Client: An arginine on one of the target's helices meets both chains of my antibody Fv. The target is an HTH cro/C1-type domain-containing protein, possibly just one domain of it.

Target sequence: MKVINHIKEIREAKGIPQYAMADAVGVSRQTMTAIEKGKYNPSLELSLKIAEYFELPFEEIFYLEGKKK

Starting design: VH: EVQLLESGGGVVQPGGSLRLSCAASGFTFSSNEMNWVRQAPGRGLEWVSAILPDGSKTYYADSVKGRFTISRDNSKNTLYLQMNSLRAEDTAVYYCAKDIFGESDDDDDDDVDYWGQGTLVTVSS VL: DIVMTQSPLSLPVTPGEPASISCRSSQSLVDAAGINPVDWYLQKPGQSPQLLIYLGSFRASGVPDRFSGSGSGTDFTLKISRVEAEDVGVYYCMQRLQDPYTFGQGTRLEIK

Predicted starting complex, target first:
Amino acid sequence: MKVINHIKEIREAKGIPQYAMADAVGVSRQTMTAIEKGKYNPSLELSLKIAEYFELPFEEIFYLEGKKK
Amino acid sequence: EVQLLESGGGVVQPGGSLRLSCAASGFTFSSNEMNWVRQAPGRGLEWVSAILPDGSKTYYADSVKGRFTISRDNSKNTLYLQMNSLRAEDTAVYYCAKDIFGESDDDDDDDVDYWGQGTLVTVSS
Amino acid sequence: DIVMTQSPLSLPVTPGEPASISCRSSQSLVDAAGINPVDWYLQKPGQSPQLLIYLGSFRASGVPDRFSGSGSGTDFTLKISRVEAEDVGVYYCMQRLQDPYTFGQGTRLEIK
Repeated sequence: MKVINHIKEIREAKGIPQYAMADAVGVSRQTMTAIEKGKYNPSLELSLKIAEYFELPFEEIFYLEGKKK
Repeated sequence: EVQLLESGGGVVQPGGSLRLSCAASGFTFSSNEMNWVRQAPGRGLEWVSAILPDGSKTYYADSVKGRFTISRDNSKNTLYLQMNSLRAEDTAVYYCAKDIFGESDDDDDDDVDYWGQGTLVTVSS
Repeated sequence: DIVMTQSPLSLPVTPGEPASISCRSSQSLVDAAGINPVDWYLQKPGQSPQLLIYLGSFRASGVPDRFSGSGSGTDFTLKISRVEAEDVGVYYCMQRLQDPYTFGQGTRLEIK
């Protein structure tokens, strides 16, 4: 079962450039790309930092494939 | 099929200028970070410059900062490198490269970079 | 600038044998995700470079699983479990943690 995230969609809706978010959460642009594409699932710690950065509940950003309509 | 074709290389005297172009096709150009990488004859690779998909940020190696300008025209699927105040040490094959990083595109999410065949710039008196 | 230092610079290998190429950075490359943005490239004779490994350990599409990348902090390794004739060329590591991005000086892999 695969973890799905909405990071790119949320970031773009908020008008945040990828490089700015990468800097804010302490990762490279390359790592941010891999996370957004689902190639790498962030650790729990990083995932919570992302939720804090967006000021959104965790489940609005991350979910398991097949659970979110 | 992804294709990158560099052009604009040639022989130029020190202090001269050249503009390199890279015509891109087969992918969503506007969604990809693009790079210039050079290789002096018989030498290793040197990263030269990068530009974000929308052109909002550009990055340069220290050796070219202030002399080279990367740009892109997303309506023409073309990447450019304006090279001014050329020096002998700028002599190299210049490659245009599509990165796998940056804003994602509509492709099948393949993790394959693409490089052109390169264009030779020779700076000599 | 982050300096990337490769060793060995020349690597003669018998076909079918393993090969290992080292890359050392002048400072730690790990980011907050625990990822080291280190790429490995192969430039085959007469060809443009091609990506083998990105972000330290991820294989690019179409790259055989005999290639693997590992390491963290300042020490990174590309391993080839069984060298084939088509693997001949120059291997480069590159860091993408911070600008300017920098390559190692290259390791020439040759068949003995």

Consultant: That is Arg29. Target residues take no prefix, H: and L: mark the antibody's heavy and light chains, and numbering is sequential along each. The structures are computed, so every effect on binding is a prediction, not a measurement.

At the start, Arg29 forms a salt bridge with H:Glu33 and hydrogen bonds with H:Tyr59 and L:Tyr101. CDR-L1 lies along Gly26 to Thr31, and the acidic CDR-H3 reaches Lys39. Each trial is compared with the parent sequence, the best design so far.

Client: What does L:p.Phe58Arg do in CDR-L2?

Consultant: Predicted binding is essentially unchanged, so the parent sequence stays. Phenylalanine only grazes Lys39 and Tyr40, whereas arginine packs against both and hydrogen-bonds to the Lys39 backbone. The nearby positive charge of Lys39 and the loss of L:Ala33's contacts with Tyr40 may offset that.

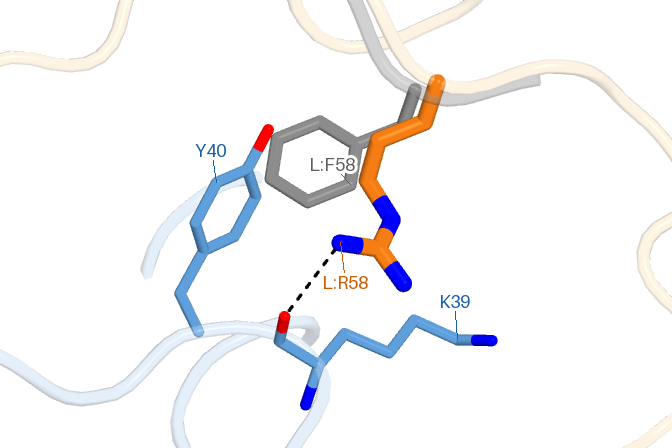
L:p.Phe58Arg beside Lys39 and Tyr40, with the old side chain gray, the new one orange and target residues blue. The close-ups each come from a single predicted structure, whose polar contacts are dashed; some don't hold up in repeat predictions, and the text doesn't count them.

Client: What about H:p.Glu33Ala + L:p.Asp31Phe + L:p.Ala32His + L:p.Tyr101Leu?

Consultant: It ranks far worse. The variant cannot be placed reliably on the target, so its contacts are unknown. It removes side chains that bonded to Arg29, Gln30 and Thr31, a plausible cost, though no single substitution can be blamed.

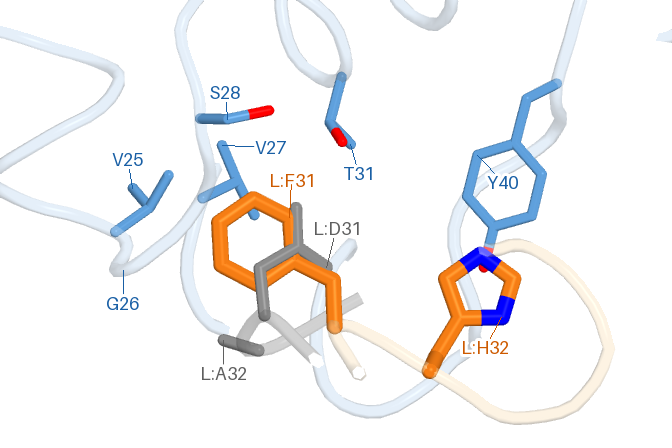
L:p.Asp31Phe + L:p.Ala32His, laid onto the parent sequence's pose near Gly26, Val27, Ser28 and Thr31.

Client: And H:p.Lys57His + H:p.Phe101Leu + L:p.Ala32Leu + L:p.Arg96Gln?

Consultant: This ranks about the same and is not kept. H:His57 still rests on Tyr19, and L:Leu32 retains the backbone bond to Gly26. H:Leu101 adds contact with Ala34 and Lys39, and L:Gln96 hydrogen-bonds to Gln30, but H:Tyr59 loses its bond to Arg29. Gains and losses may cancel.

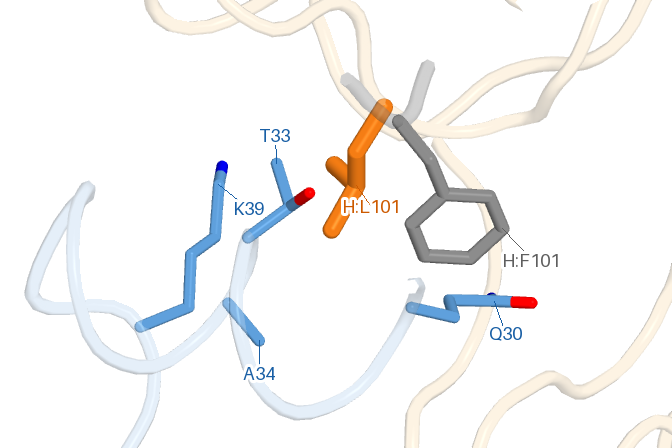
H:p.Phe101Leu with Gln30, Thr33, Ala34 and Lys39.

Client: How does H:p.Phe101Leu fare alone?

Consultant: Predicted binding is improved, and this becomes the parent sequence. Phenylalanine at this CDR-H3 position lies against Thr33, while leucine also reaches Ala34 and Lys39, suggesting that a smaller, branched side chain fits the helix surface better. Elsewhere, H:Asp99 gains a hydrogen bond to Gln30 and L:Asp99 a salt bridge with Arg29.

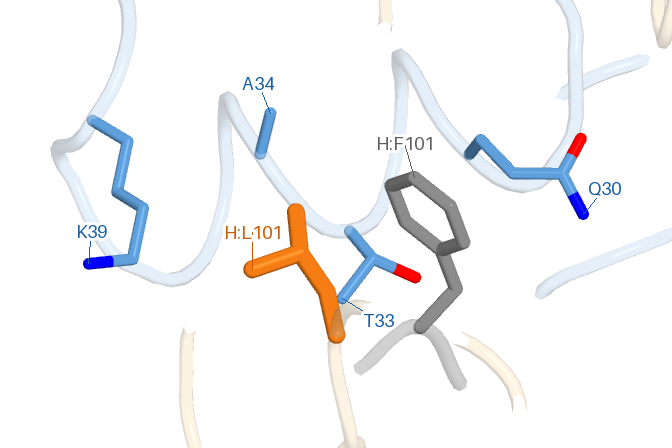
H:p.Phe101Leu beside Thr33, Ala34 and Lys39.

Client: What comes of L:p.Asp31Glu + L:p.Leu55Phe + L:p.Asp99Ser + L:p.Tyr101Phe?

Consultant: Predicted binding is greatly reduced. L:Glu31 preserves the aspartate's contacts, and L:Phe55 adds Ala34. However, serine gives up the Arg29 salt bridge, and L:Phe101 lacks the hydroxyl that bonded to Arg29 and Gln30. H:Tyr59 also loses its Arg29 bond, so damage to this polar network is a likely cause.

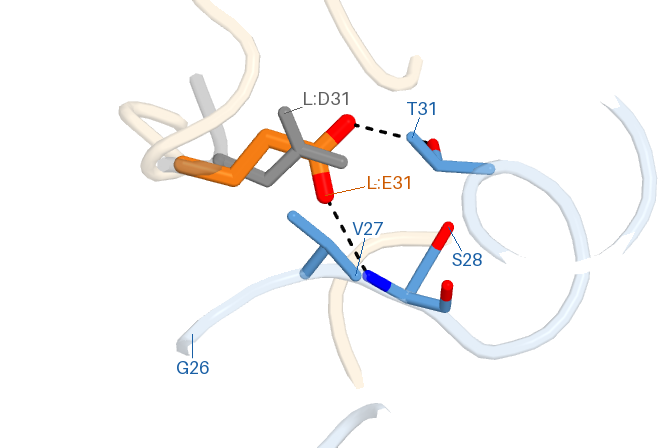
L:p.Asp31Glu with Gly26, Val27, Ser28 and Thr31.

Client: What does H:p.Glu33His do in CDR-H1?

Consultant: It is predicted to impair binding. Histidine hydrogen-bonds to Arg29 and packs against it but, being mostly neutral, does not reproduce the salt bridge. H:Leu52 and H:Tyr59 lose contact with Arg29 too. H:Asp99 picks up a salt bridge to it, apparently without making up the difference.

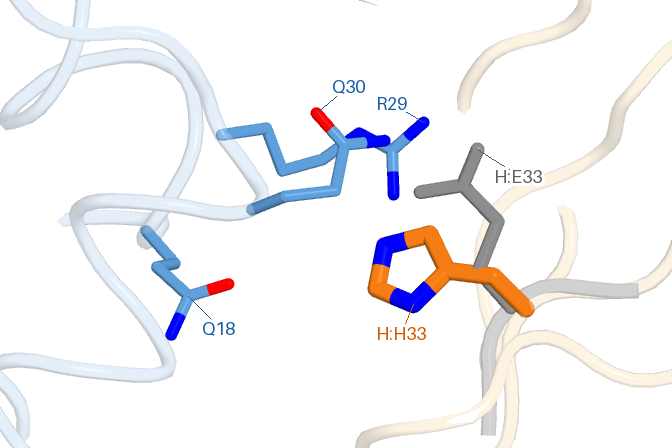
H:p.Glu33His with Gln18, Arg29 and Gln30.

Client: How about H:p.Asp110Lys + L:p.Gly56Asn + L:p.Phe58Arg + L:p.Arg96Leu?

Consultant: It ranks better, and all four substitutions enter the parent sequence. L:Arg58 again engages Tyr40 and the Lys39 backbone, and L:Leu96 keeps the packing on Gln30. L:Asn56 makes no stable contact, nor does H:Lys110, which surrenders salt bridges with Lys37 and Lys39. Removing the charge of L:Arg96 near this basic surface might help. Since L:p.Phe58Arg alone is neutral in the starting design, the credit remains unassigned.

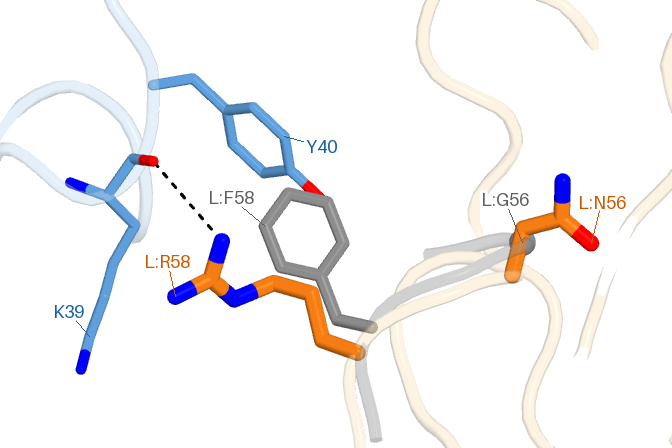
L:p.Phe58Arg + L:p.Gly56Asn with Lys39 and Tyr40.

Client: And H:p.Ser56Tyr + H:p.Tyr59Gln + L:p.Arg58Phe + L:p.Asp99Tyr?

Consultant: That trial ranks worse. H:Gln59 and L:Tyr99 drop their predecessors' hydrogen bond and salt bridge to Arg29, and H:Tyr56 finds no lasting partner. L:Phe58 touches Lys39 but loses the backbone bond and Tyr40. Losses at either patch could be responsible.

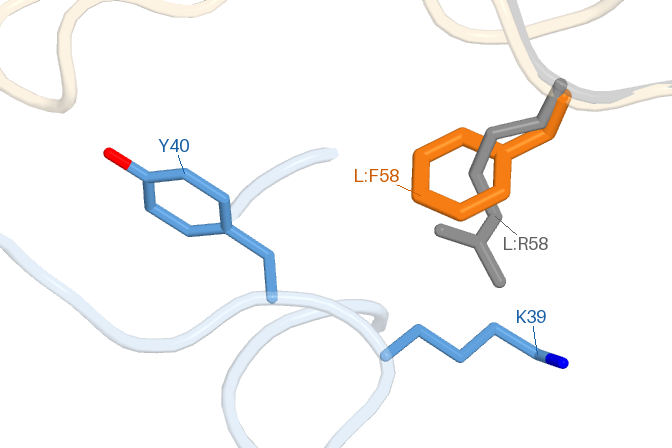
L:p.Arg58Phe beside Lys39 and Tyr40.

Client: What happens with H:p.Asp108Asn?

Consultant: Predicted binding is about unchanged, and the aspartate stays. Neither side chain holds a steady contact from this CDR-H3 position, so its charge seems to matter little in this parent sequence.

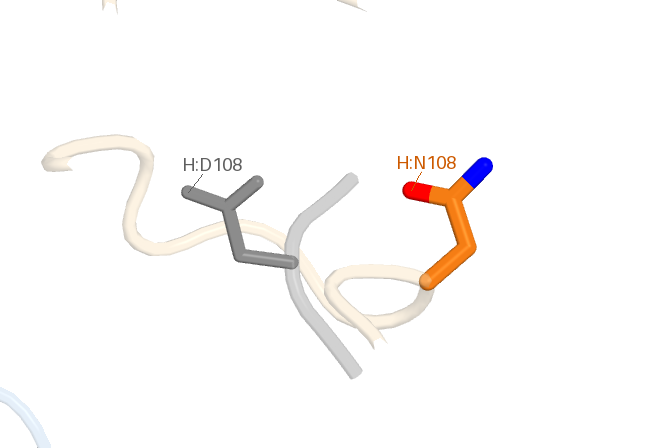
H:p.Asp108Asn, with the earlier binder laid onto the new pose and no target residue close enough to draw.

Client: What about H:p.Ser56Thr + L:p.Leu55Phe + L:p.Arg58Phe + L:p.Leu96Ile?

Consultant: The combination is predicted to impair binding severely. L:Phe58 lets go of Lys39 and Tyr40, and L:Phe55 trades Tyr40 for Ala34. L:Ile96 still meets Gln30, while H:Thr56 has no stable contact. CDR-L1 also loses contacts with Ser28 and Thr31, so the aromatic rings in CDR-L2 may disturb how the light chain sits.

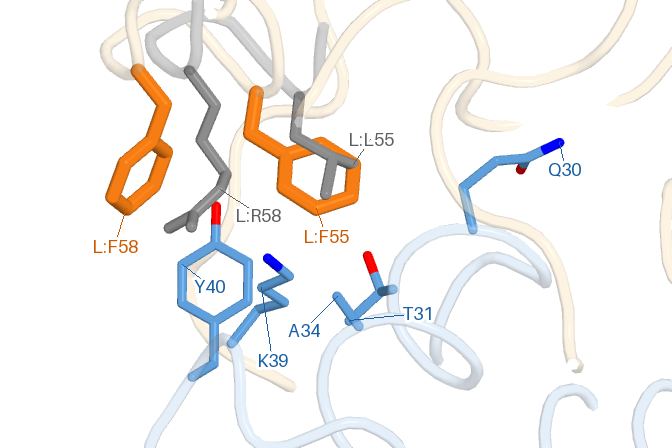
L:p.Leu55Phe + L:p.Arg58Phe with Gln30, Ala34, Lys39 and Tyr40.

Client: How does H:p.Ser104Ala + L:p.Pro37Ala + L:p.Tyr54Phe + L:p.Tyr101Leu compare?

Consultant: It ranks far worse. L:Leu101 cannot make tyrosine's hydrogen bonds to Arg29 and Gln30, and L:Ala37 loses proline's packing against Ser28. H:Ser104 and the framework residue L:Tyr54 have only marginal contacts to lose, which makes them less likely causes.

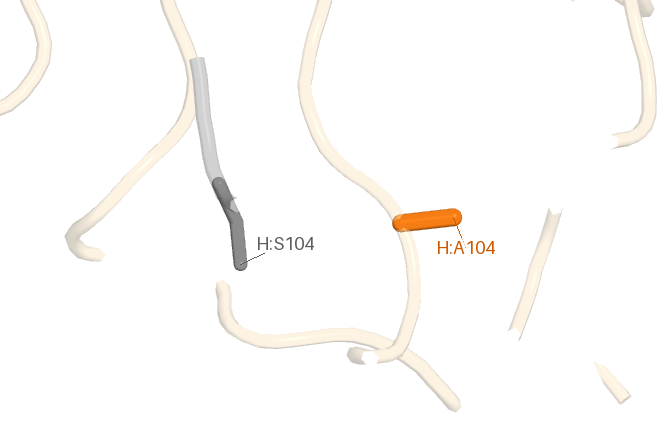
H:p.Ser104Ala, with the earlier binder laid onto the new pose and no target residue near enough to show.

Client: And L:p.Ser57Thr?

Consultant: It ranks level with the parent sequence and is not adopted. Serine and threonine both merely brush Tyr40, so the extra methyl group appears to add nothing.

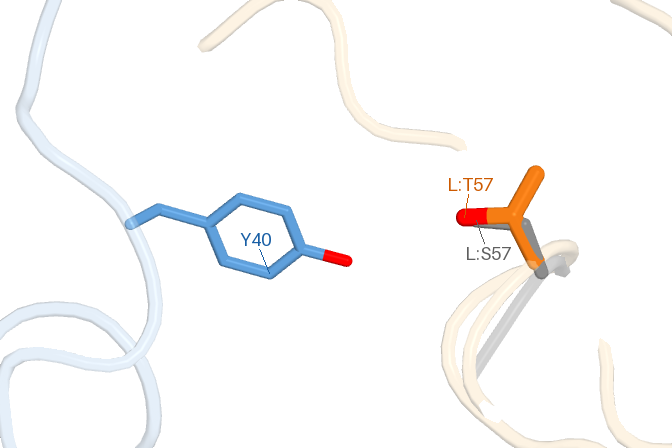
L:p.Ser57Thr beside Tyr40.

Client: What is the effect of H:p.Lys57His + L:p.Arg58Tyr + L:p.Leu97Ser + L:p.Tyr101His?

Consultant: Predicted binding is reduced. H:His57 keeps Tyr19, and L:Ser97 loses only a faint contact with Ser28. More probably, the cost lies with L:His101, which no longer bonds to Arg29 and Gln30, or L:Tyr58, which just skims Lys39 and Tyr40.

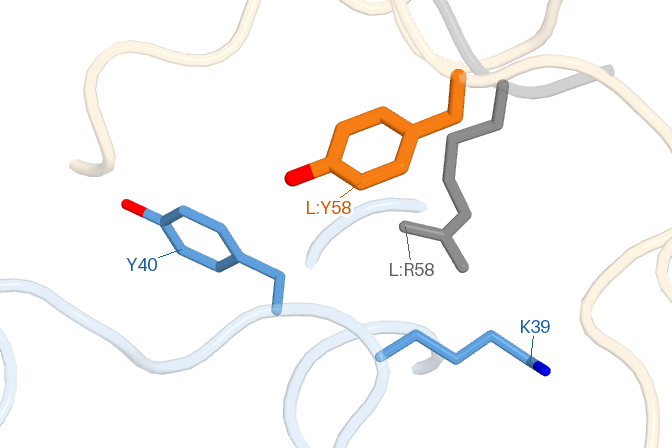
L:p.Arg58Tyr with Lys39 and Tyr40.

Client: What about H:p.Lys57Arg + H:p.Ile100Ala + H:p.Asp113Gly + L:p.Asn36Ser?

Consultant: This set is predicted to improve binding and becomes the parent sequence. H:Arg57 lies against Tyr19 as lysine did, and the other positions have no steady contact before or after. H:Leu101 regains Lys39, while L:Asp99 loses its Arg29 salt bridge. These contacts do not readily explain the gain.

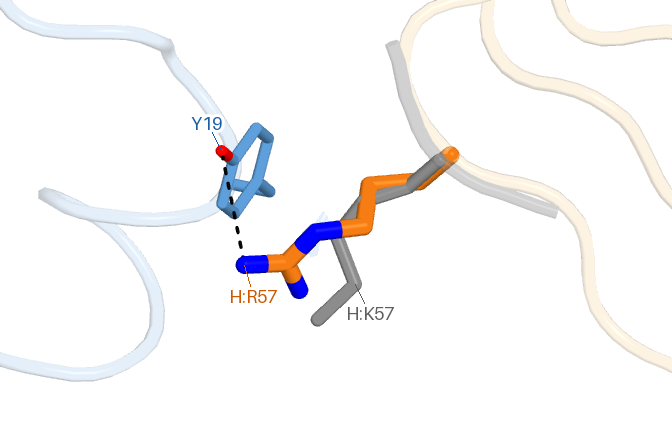
H:p.Lys57Arg beside Tyr19.

Client: What does H:p.Leu52Trp do in CDR-H2?

Consultant: It ranks worse. Tryptophan covers Tyr19 and Arg29 just as leucine does, but H:Tyr59 and L:Tyr101 lose their hydrogen bonds to Arg29, which now pairs with H:Asp99. The larger ring probably displaces the arginine from its tyrosine partners.

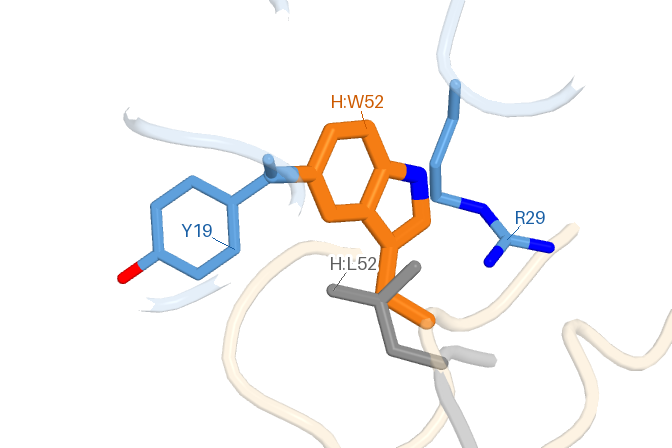
H:p.Leu52Trp with Tyr19 and Arg29.

Client: And H:p.Tyr59Trp + H:p.Leu101Phe + L:p.Leu96Val + L:p.Asp99Glu?

Consultant: Predicted binding is sharply reduced. H:Trp59 packs against Arg29 without tyrosine's hydrogen bond, and H:Phe101 meets Thr33 and Lys37 instead of Ala34 and Lys39. L:Val96 keeps Gln30, but L:Tyr101 loses its bond there. A new salt bridge from L:Glu99 to Arg29 evidently cannot compensate.

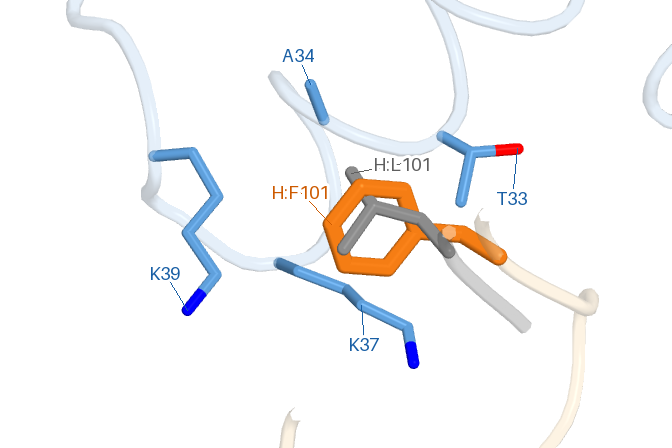
H:p.Leu101Phe with Thr33, Ala34, Lys37 and Lys39.

Client: Which design ranks best overall?

Consultant: The one that combines H:p.Phe101Leu, then H:p.Asp110Lys + L:p.Gly56Asn + L:p.Phe58Arg + L:p.Arg96Leu, then H:p.Lys57Arg + H:p.Ile100Ala + H:p.Asp113Gly + L:p.Asn36Ser. It ranks far better than the start, and its interface is predicted with confidence.

Final design: VH: EVQLLESGGGVVQPGGSLRLSCAASGFTFSSNEMNWVRQAPGRGLEWVSAILPDGSRTYYADSVKGRFTISRDNSKNTLYLQMNSLRAEDTAVYYCAKDALGESDDDDDKDVGYWGQGTLVTVSS VL: DIVMTQSPLSLPVTPGEPASISCRSSQSLVDAAGISPVDWYLQKPGQSPQLLIYLNSRRASGVPDRFSGSGSGTDFTLKISRVEAEDVGVYYCMQLLQDPYTFGQGTRLEIK

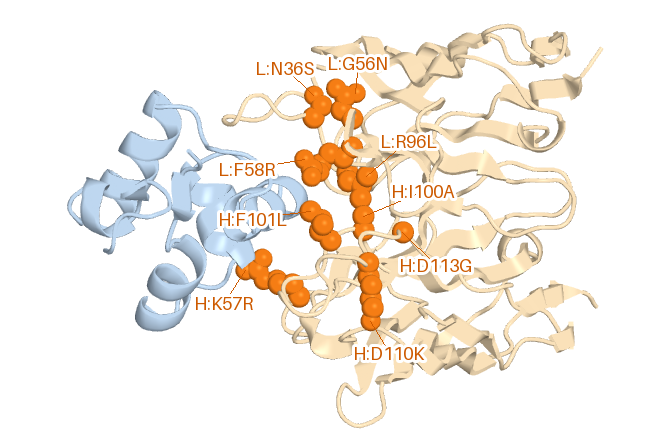
The whole final complex, with the target pale blue, the binder pale orange and side chains that differ from the start as orange spheres.

Client: So what does this target want from a binder?

Consultant: The predictions favor a precise setting for Arg29: an acid at H:Glu33, a modest hydrophobic side chain at H:Leu52, and tyrosine hydroxyls at H:Tyr59 and L:Tyr101, the latter also serving Gln30. Single substitutions support the first two. Every variant replacing either tyrosine ranks worse, though always alongside other changes.

They also favor leucine over phenylalanine at H:101, against Ala34 and Lys39, the only gain isolated to one substitution. Less certain individually are H:Arg57 on Tyr19, L:Leu96 on Gln30 and L:Arg58 on Lys39 and Tyr40. Around these, CDR-L1 follows Gly26 to Thr31, with L:Asp31 accepting hydrogen bonds, and CDR-H3 makes polar contacts with Lys8 and Lys37.

The predictions argue against removing the charge of H:Glu33, putting tryptophan at H:52 and, more tentatively, phenylalanine at L:55. They also give little reason to chase extra salt bridges, since several variants gain one to Arg29 yet rank worse as its tyrosine hydrogen bonds are disrupted.